The starting design is an antibody Fv that sits against a largely helical patch of a RelE/StbE-family mRNA interferase toxin, from a type II toxin-antitoxin system of a Myxococcales bacterium. Nothing here is measured: structures and binding outcomes are all computational predictions.

Target: MNLTRRVQKQILKLPAHVQRKLLTWSRMVGKLGLEEVRKVPGWHDEPLVGPRRDSRSIRLSRAYRAMYRVVQDRGEEVVSVEEVNKHDY

Starting design: VH: EVQLQQSGPDLVKPGASVKISCKTSGYTSTNYYMHWVKQSHGKSLEWIGGIYTGNGKTSYNQKFKDKATMTVDKSSSTGYMELRSLTSEDSAVYYCTRGDSSSSSSPLSVYWGQGTLVTVSS VL: DIQMTQTTSSLSASLGDRVTITCSASQGIHAVANWYQQKPDGTVKLLIYYATNLASGVPSRFSGSGSGTDYSLTISNLEPEDIATYYCQQLFDDPYTFGGGTKLEIK

Predicted structure:
């Protein structure tokens, strides 16, 4: 899994439980594969619409979501986490 | 439809080895993980390990790492598990399983073989 | 290792009953839990994957629920063909452990 420079900065500011949730997701994707993790409830893996329609989001907590897309890296498909945002629900 | 056909039952003596086969048929031309599961009589299921058919890479439950050896023959779409130094505690039904995803190393066991009974007689 | 506990080893129920079988993990497994049906002849079939997803070809009277450490399999209208032993399994971390099983009998 790849982290953008923006996400690396964002992670330093996240609450500890949100950081652990992102790490958990990353480990599950490594073990199960992304297609299988999308079937696991609770992540609320959803496509984005409009200008970000090649991206998807997952729920890390009530207030936080991570945005990701699948990219090519050295001839392999990898998950790139592009952004972690706070959302008030 | 994917089907897993296992070798027939074995009656073996303590100290011997046994090799169980699991042949995959159907639309399975891609590489995948095959997993092995033990069930002793009247007891629960235990995950033994998994093997990737593409390169033979294995992951074992530490409980079984000195008991079981998994291999694959990709040309015949057949996986194998050898159990060595058999004791009465190895008497069980052994299942091979696989999932639907070639990228998953987890034992999501969508397809199950019919089981192979191994009996170790004293 | 993550322990999976099915405290009920045997359960009797009548045809048409709503039956719930439970499974507890020794730590959170983030809904990465499966349910299997083993018929008396030894045939094993996936019923529920990732806590709530119904496997292909499984009747809709089967459902799964749970999160964190606690998971359940529910049969909403028990039929004679449901005589079997039911196992949960976690797939969150190796070794991928199973529960002890719950044998369901019709009475």

Numbering is sequential along each chain, not by an antibody scheme. In CDR-L1, light-chain His30, Ala31 and Val32 rest on target Thr24, Pro41 and Leu32, respectively. In CDR-L2, light-chain Tyr50 hydrogen-bonds to target Glu36 and lies against Glu36, Lys39 and Val40, while light-chain Asn53 hydrogen-bonds to the target Lys39 backbone. In CDR-L3, light-chain Phe92 covers target Thr24 and Met28, and light-chain Asp93 forms a salt bridge with target Lys31. Heavy-chain Ser104 and Ser105, in CDR-H3, hydrogen-bond to the backbone of target Leu32 and Lys31. This design is the first incumbent.

Light-chain Asn53Arg gives a much poorer predicted binder. Asparagine's short amide reaches the target Lys39 backbone, whereas the arginine design cannot be placed reliably. A long cation may be unwelcome beside a lysine, but there are no dependable contacts to confirm that.

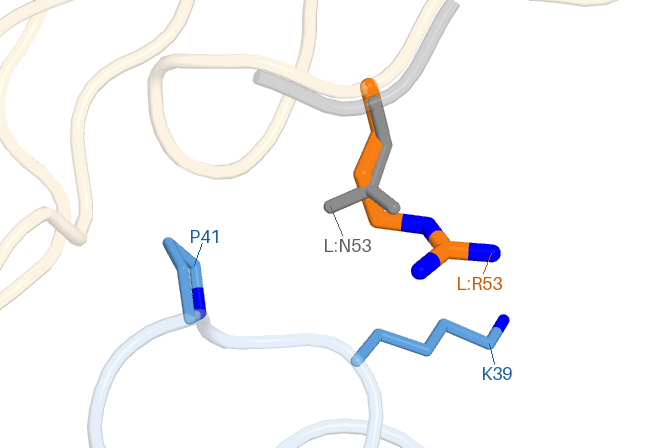
Light-chain Asn53Arg beside target Lys39 and Pro41, with the old side chain gray, the new one orange and target residues blue. Only one of the repeated predictions is pictured each time, with dashes for its possible hydrogen bonds; the text counts only contacts that most of the models share.

With heavy-chain Ser105Lys + light-chain Ala31Gly, predicted binding is about unchanged, and the incumbent stays. The lysine gives up serine's bond to the target Lys31 backbone and finds no stable partner. Glycine leaves target Pro41 and only grazes Val40, but light-chain Thr52 settles against Pro41, which may offset the losses.

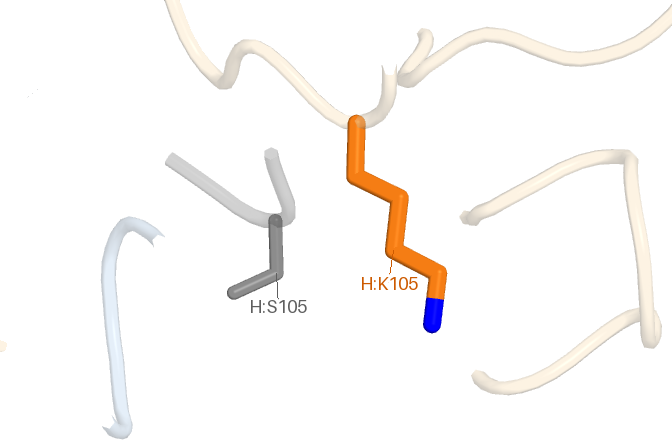
Heavy-chain Ser105Lys, with the old binder laid onto the new pose and no target residue close enough to draw.

Light-chain His30Asp makes a poorer predicted binder. Aspartate gains a salt bridge with target Lys21, but histidine's packing against target Thr24 goes, and light-chain Phe92 comes off target Met28. The charge pair seems not to repay the lost packing along this helix.

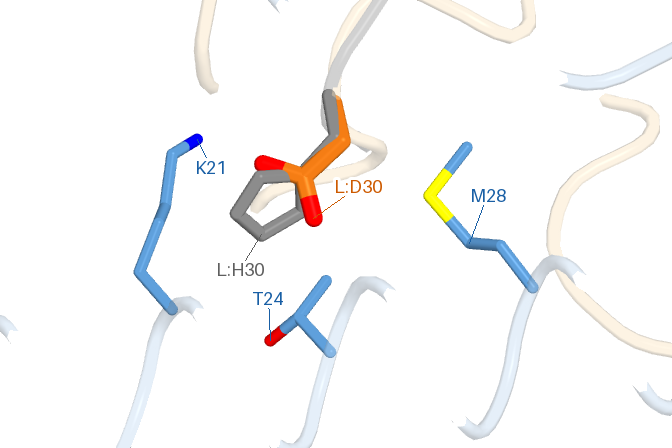
Light-chain His30Asp with target Lys21, Thr24 and Met28.

Heavy-chain Ser103Gln + light-chain Tyr50Asn is a far poorer predicted binder. The serine only brushes target Leu32 and Gly33, whereas the tyrosine spans target Glu36, Lys39 and Val40. Losing that ring is the likelier cause, although the substitutions come together and the new pose is too uncertain to interpret.

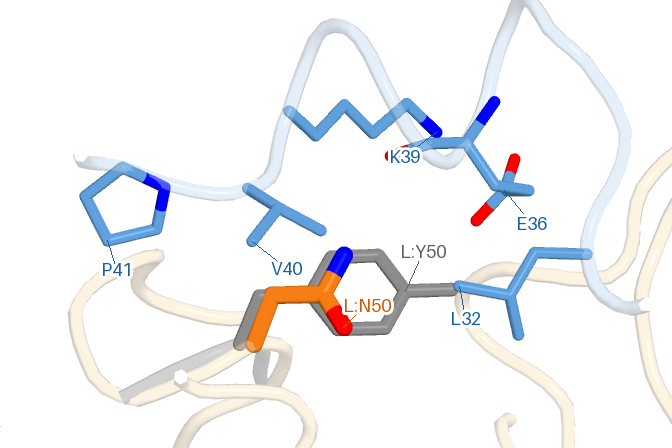
Light-chain Tyr50Asn laid onto the earlier design's pose, with target Leu32, Glu36, Lys39, Val40 and Pro41.

Light-chain Ala31Thr + Leu91Ile also yields a much poorer predicted binder. Threonine only skims target Val40 and Pro41, where alanine sits against the proline. In CDR-L3, isoleucine keeps leucine's marginal contact with target Leu32. These small shifts do not explain so large a drop.

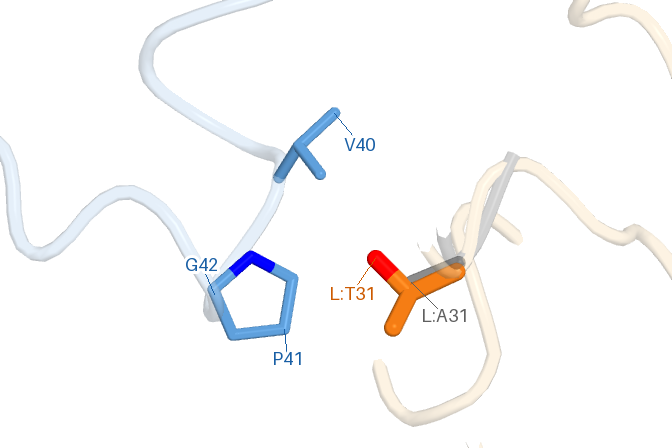
Light-chain Ala31Thr near target Val40, Pro41 and Gly42.

Light-chain Ala33Leu is neither a better nor a poorer predicted binder, and is not kept. Neither side chain at this CDR-L1 position makes lasting contact with the target, so the added bulk presumably has nothing to engage.

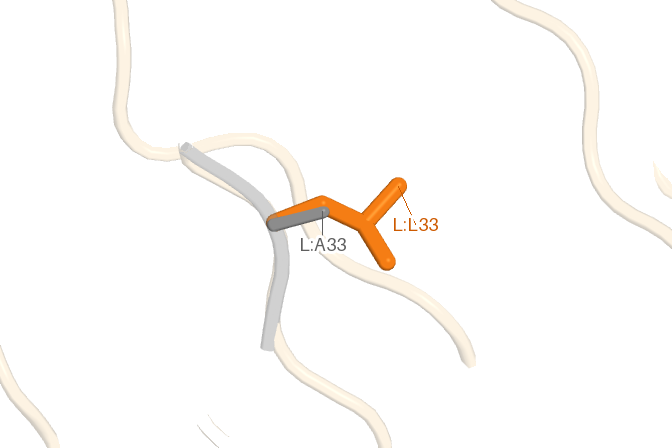
Light-chain Ala33Leu, with no target residue near enough to show.

The design with light-chain Phe92Leu + Asp93Trp is a poorer predicted binder. Phenylalanine's packing against target Thr24 and Met28 gives way to glancing leucine contacts with Met28 and Lys31. Tryptophan forfeits the salt bridge to target Lys31 and hardly reaches Arg27. Light-chain Tyr96 now leans on target Lys31, apparently too little to compensate.

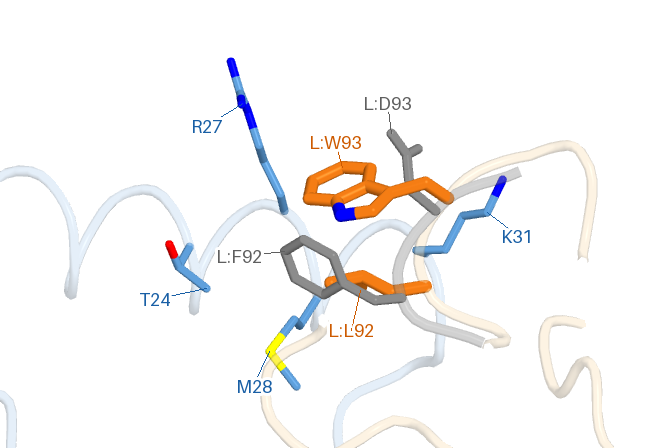
Light-chain Phe92Leu + Asp93Trp facing target Thr24, Arg27, Met28 and Lys31.

Light-chain Asn53Thr produces a far poorer predicted binder. In place of asparagine's bond to the target Lys39 backbone, there is again no trustworthy pose. Since a small neutral residue fares badly too, arginine's charge cannot be the whole story; the amide's reach and geometry probably matter.

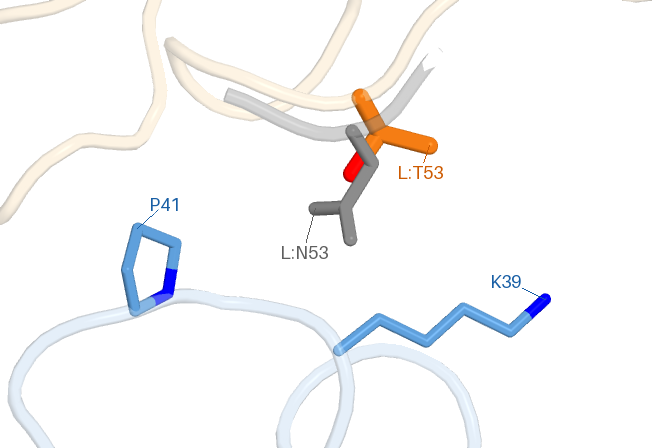
Light-chain Asn53Thr with target Lys39 and Pro41.

Combining light-chain Asn53Arg + Tyr96Asp gives a much poorer predicted binder. The substitutions remove the amide bonded to target Lys39 and a CDR-L3 ring that grazes target Lys31, and the resulting placement is unreliable. Asn53Arg is already very costly alone, so little can be inferred about Tyr96Asp.

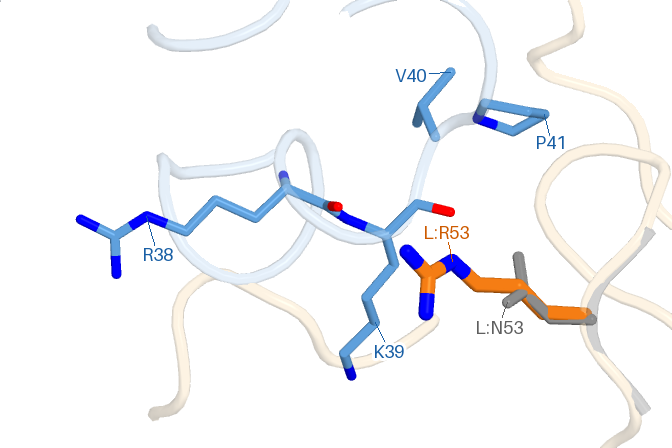
Light-chain Asn53Arg laid onto the earlier design's pose, beside target Arg38, Lys39, Val40 and Pro41.

Light-chain Ala31Asn + Thr52Ile is a better predicted binder and becomes the incumbent. Asparagine keeps alanine's packing against target Pro41 and adds a hydrogen bond to its backbone. In CDR-L2, isoleucine rests on the same proline, which threonine scarcely meets. A polar partner for the loop backbone and a hydrocarbon for the ring plausibly suit this spot, though neither substitution can be credited alone.

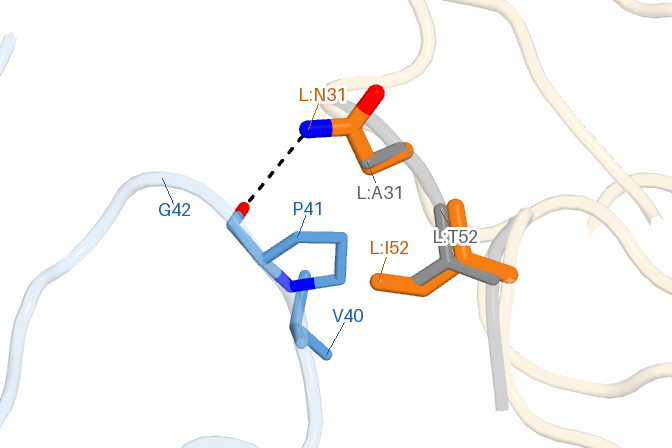
Light-chain Ala31Asn + Thr52Ile around target Val40, Pro41 and Gly42.

On that background, light-chain Tyr49Arg + Phe92Trp makes a poorer predicted binder. The framework tyrosine only brushes target Lys39; arginine forms a salt bridge with target Glu36 but brings its positive charge near Lys39. Tryptophan trades target Thr24 for Arg27 and Lys31, keeps Met28, and makes a backbone hydrogen bond to Lys31. Heavy-chain Ser102 gains a bond to target Glu36, but heavy-chain Asp100 also nears that acid, and light-chain Asp94 loses the salt bridge it makes with target Lys31 in the incumbent. The electrostatic costs may outweigh the gains.

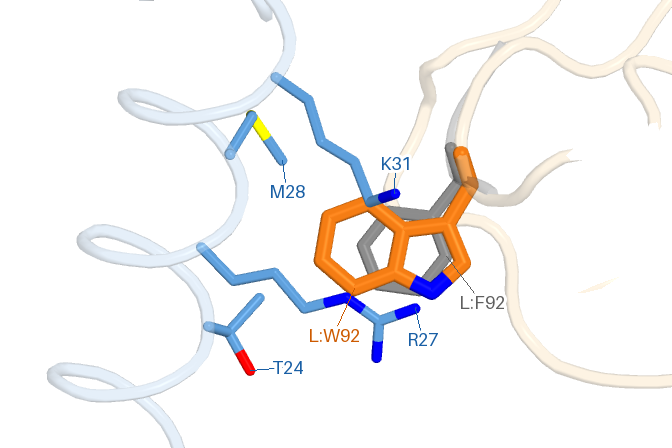
Light-chain Phe92Trp with target Thr24, Arg27, Met28 and Lys31.

Light-chain Tyr50Phe + Asp93Asn comes out as a poorer predicted binder. Phenylalanine retains the ring's packing and adds target Leu32, but lacks the hydroxyl that bonds to target Glu36. Asparagine exchanges the salt bridge with target Lys31 for a hydrogen bond to Arg27. Either polar loss could be responsible.

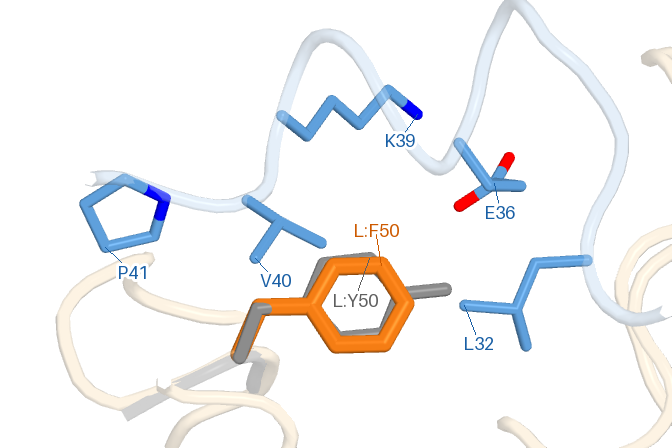
Light-chain Tyr50Phe among target Leu32, Glu36, Lys39, Val40 and Pro41.

Heavy-chain Pro107Leu gives a better predicted binder and is carried forward. This CDR-H3 proline lies against target Leu32, whereas leucine lies against Lys31, whose salt bridge with light-chain Asp94 is lost. Leucine may suit the lysine's hydrocarbon stem, or removing proline may relax the loop; the contacts alone do not settle it.

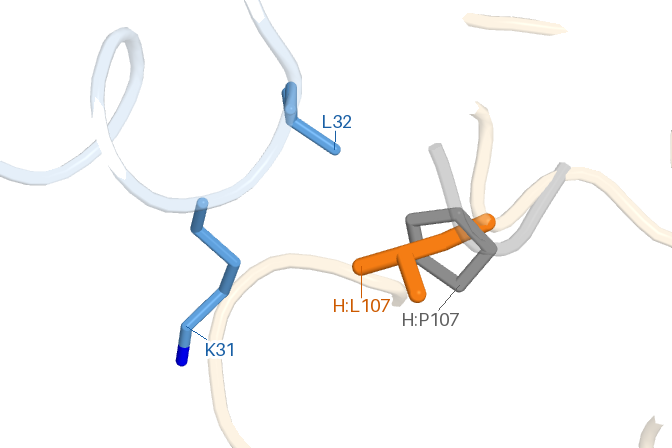
Heavy-chain Pro107Leu beside target Lys31 and Leu32.

Against this incumbent, heavy-chain Ser105Lys + light-chain His30Asp is a poorer predicted binder. Here serine and lysine alike only skim target Leu32. Aspartate again swaps target Thr24 for a salt bridge with Lys21, while light-chain Val32 and Phe92 lose their packing against target Leu32 and Met28. Heavy-chain Ser106 picks up target Glu36, but the pattern largely echoes His30Asp alone.

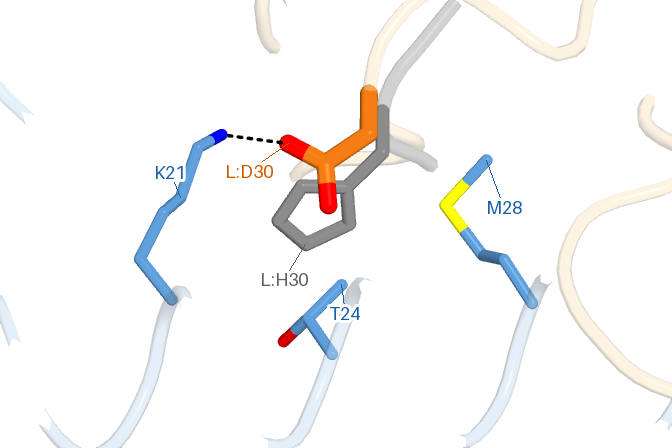
Light-chain His30Asp near target Lys21, Thr24 and Met28.

Heavy-chain Ser101Asp + Ser105Lys results in a far poorer predicted binder. CDR-H3 position 101 has no consistent target partner before or after. The lysine lightly brushes target Gly30 through Gly33, where serine grazes only Leu32, and heavy-chain Ser106 again meets target Glu36. The contacts leave this large drop unexplained.

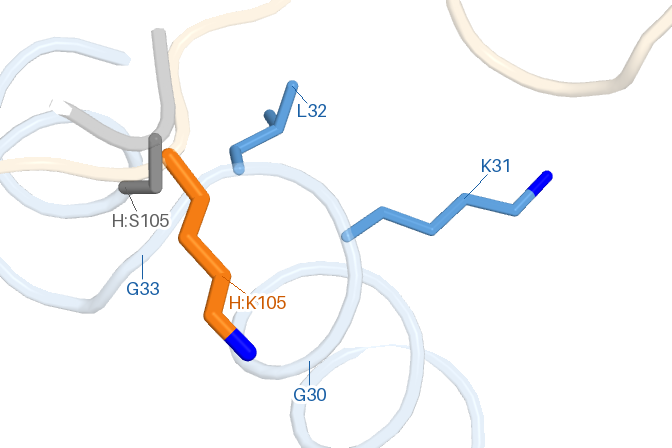
Heavy-chain Ser105Lys with target Gly30, Lys31, Leu32 and Gly33.

Light-chain Asn31Phe + Tyr49Phe yields a poorer predicted binder. The ring at light-chain 31 spreads over target Val40, Pro41 and Gly42 but gives up the hydrogen bond to the Pro41 backbone. Light-chain 49 stays at the edge of target Lys39, so the lost bond is the more plausible cause, though it is not isolated.

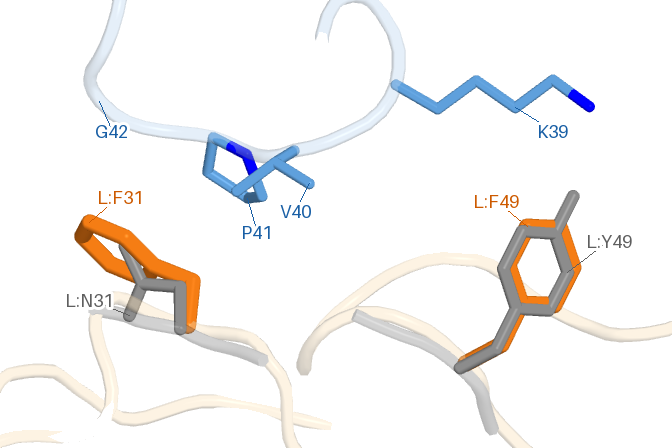
Light-chain Asn31Phe + Tyr49Phe with target Lys39, Val40, Pro41 and Gly42.

The best design overall carries light-chain Ala31Asn + Thr52Ile and heavy-chain Pro107Leu. It is a better predicted binder than the start, with moderate confidence in its modelled interface.

Final design: VH: EVQLQQSGPDLVKPGASVKISCKTSGYTSTNYYMHWVKQSHGKSLEWIGGIYTGNGKTSYNQKFKDKATMTVDKSSSTGYMELRSLTSEDSAVYYCTRGDSSSSSSLLSVYWGQGTLVTVSS VL: DIQMTQTTSSLSASLGDRVTITCSASQGIHNVANWYQQKPDGTVKLLIYYAINLASGVPSRFSGSGSGTDYSLTISNLEPEDIATYYCQQLFDDPYTFGGGTKLEIK

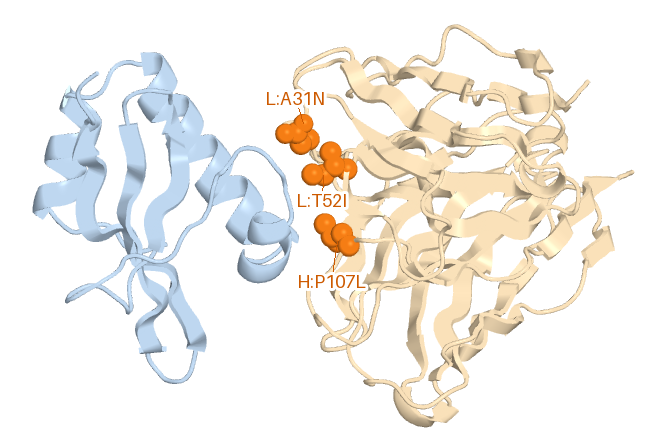
The whole final complex, with the target pale blue, the binder pale orange and side chains that differ from the start as orange spheres.

The predictions favor an interface carried mainly by the light chain. Around target Glu36 to Pro41, they favor asparagines at light-chain 31 and 53 for backbone hydrogen bonds, isoleucine at 52 against the proline, and tyrosine at 50 for both packing and a bond to Glu36. Along target Thr24 to Leu32, they favor keeping light-chain His30, Val32 and Phe92 for packing, with light-chain Asp93 and heavy-chain Leu107 sharing target Lys31. Several of these preferences rest on paired substitutions. The clearest things to avoid are arginine or threonine at light-chain 53 and aspartate at light-chain 30. More tentatively, avoid crowding like charges near target Glu36 and Lys39, or giving up a hydrogen bond for broader aromatic contact.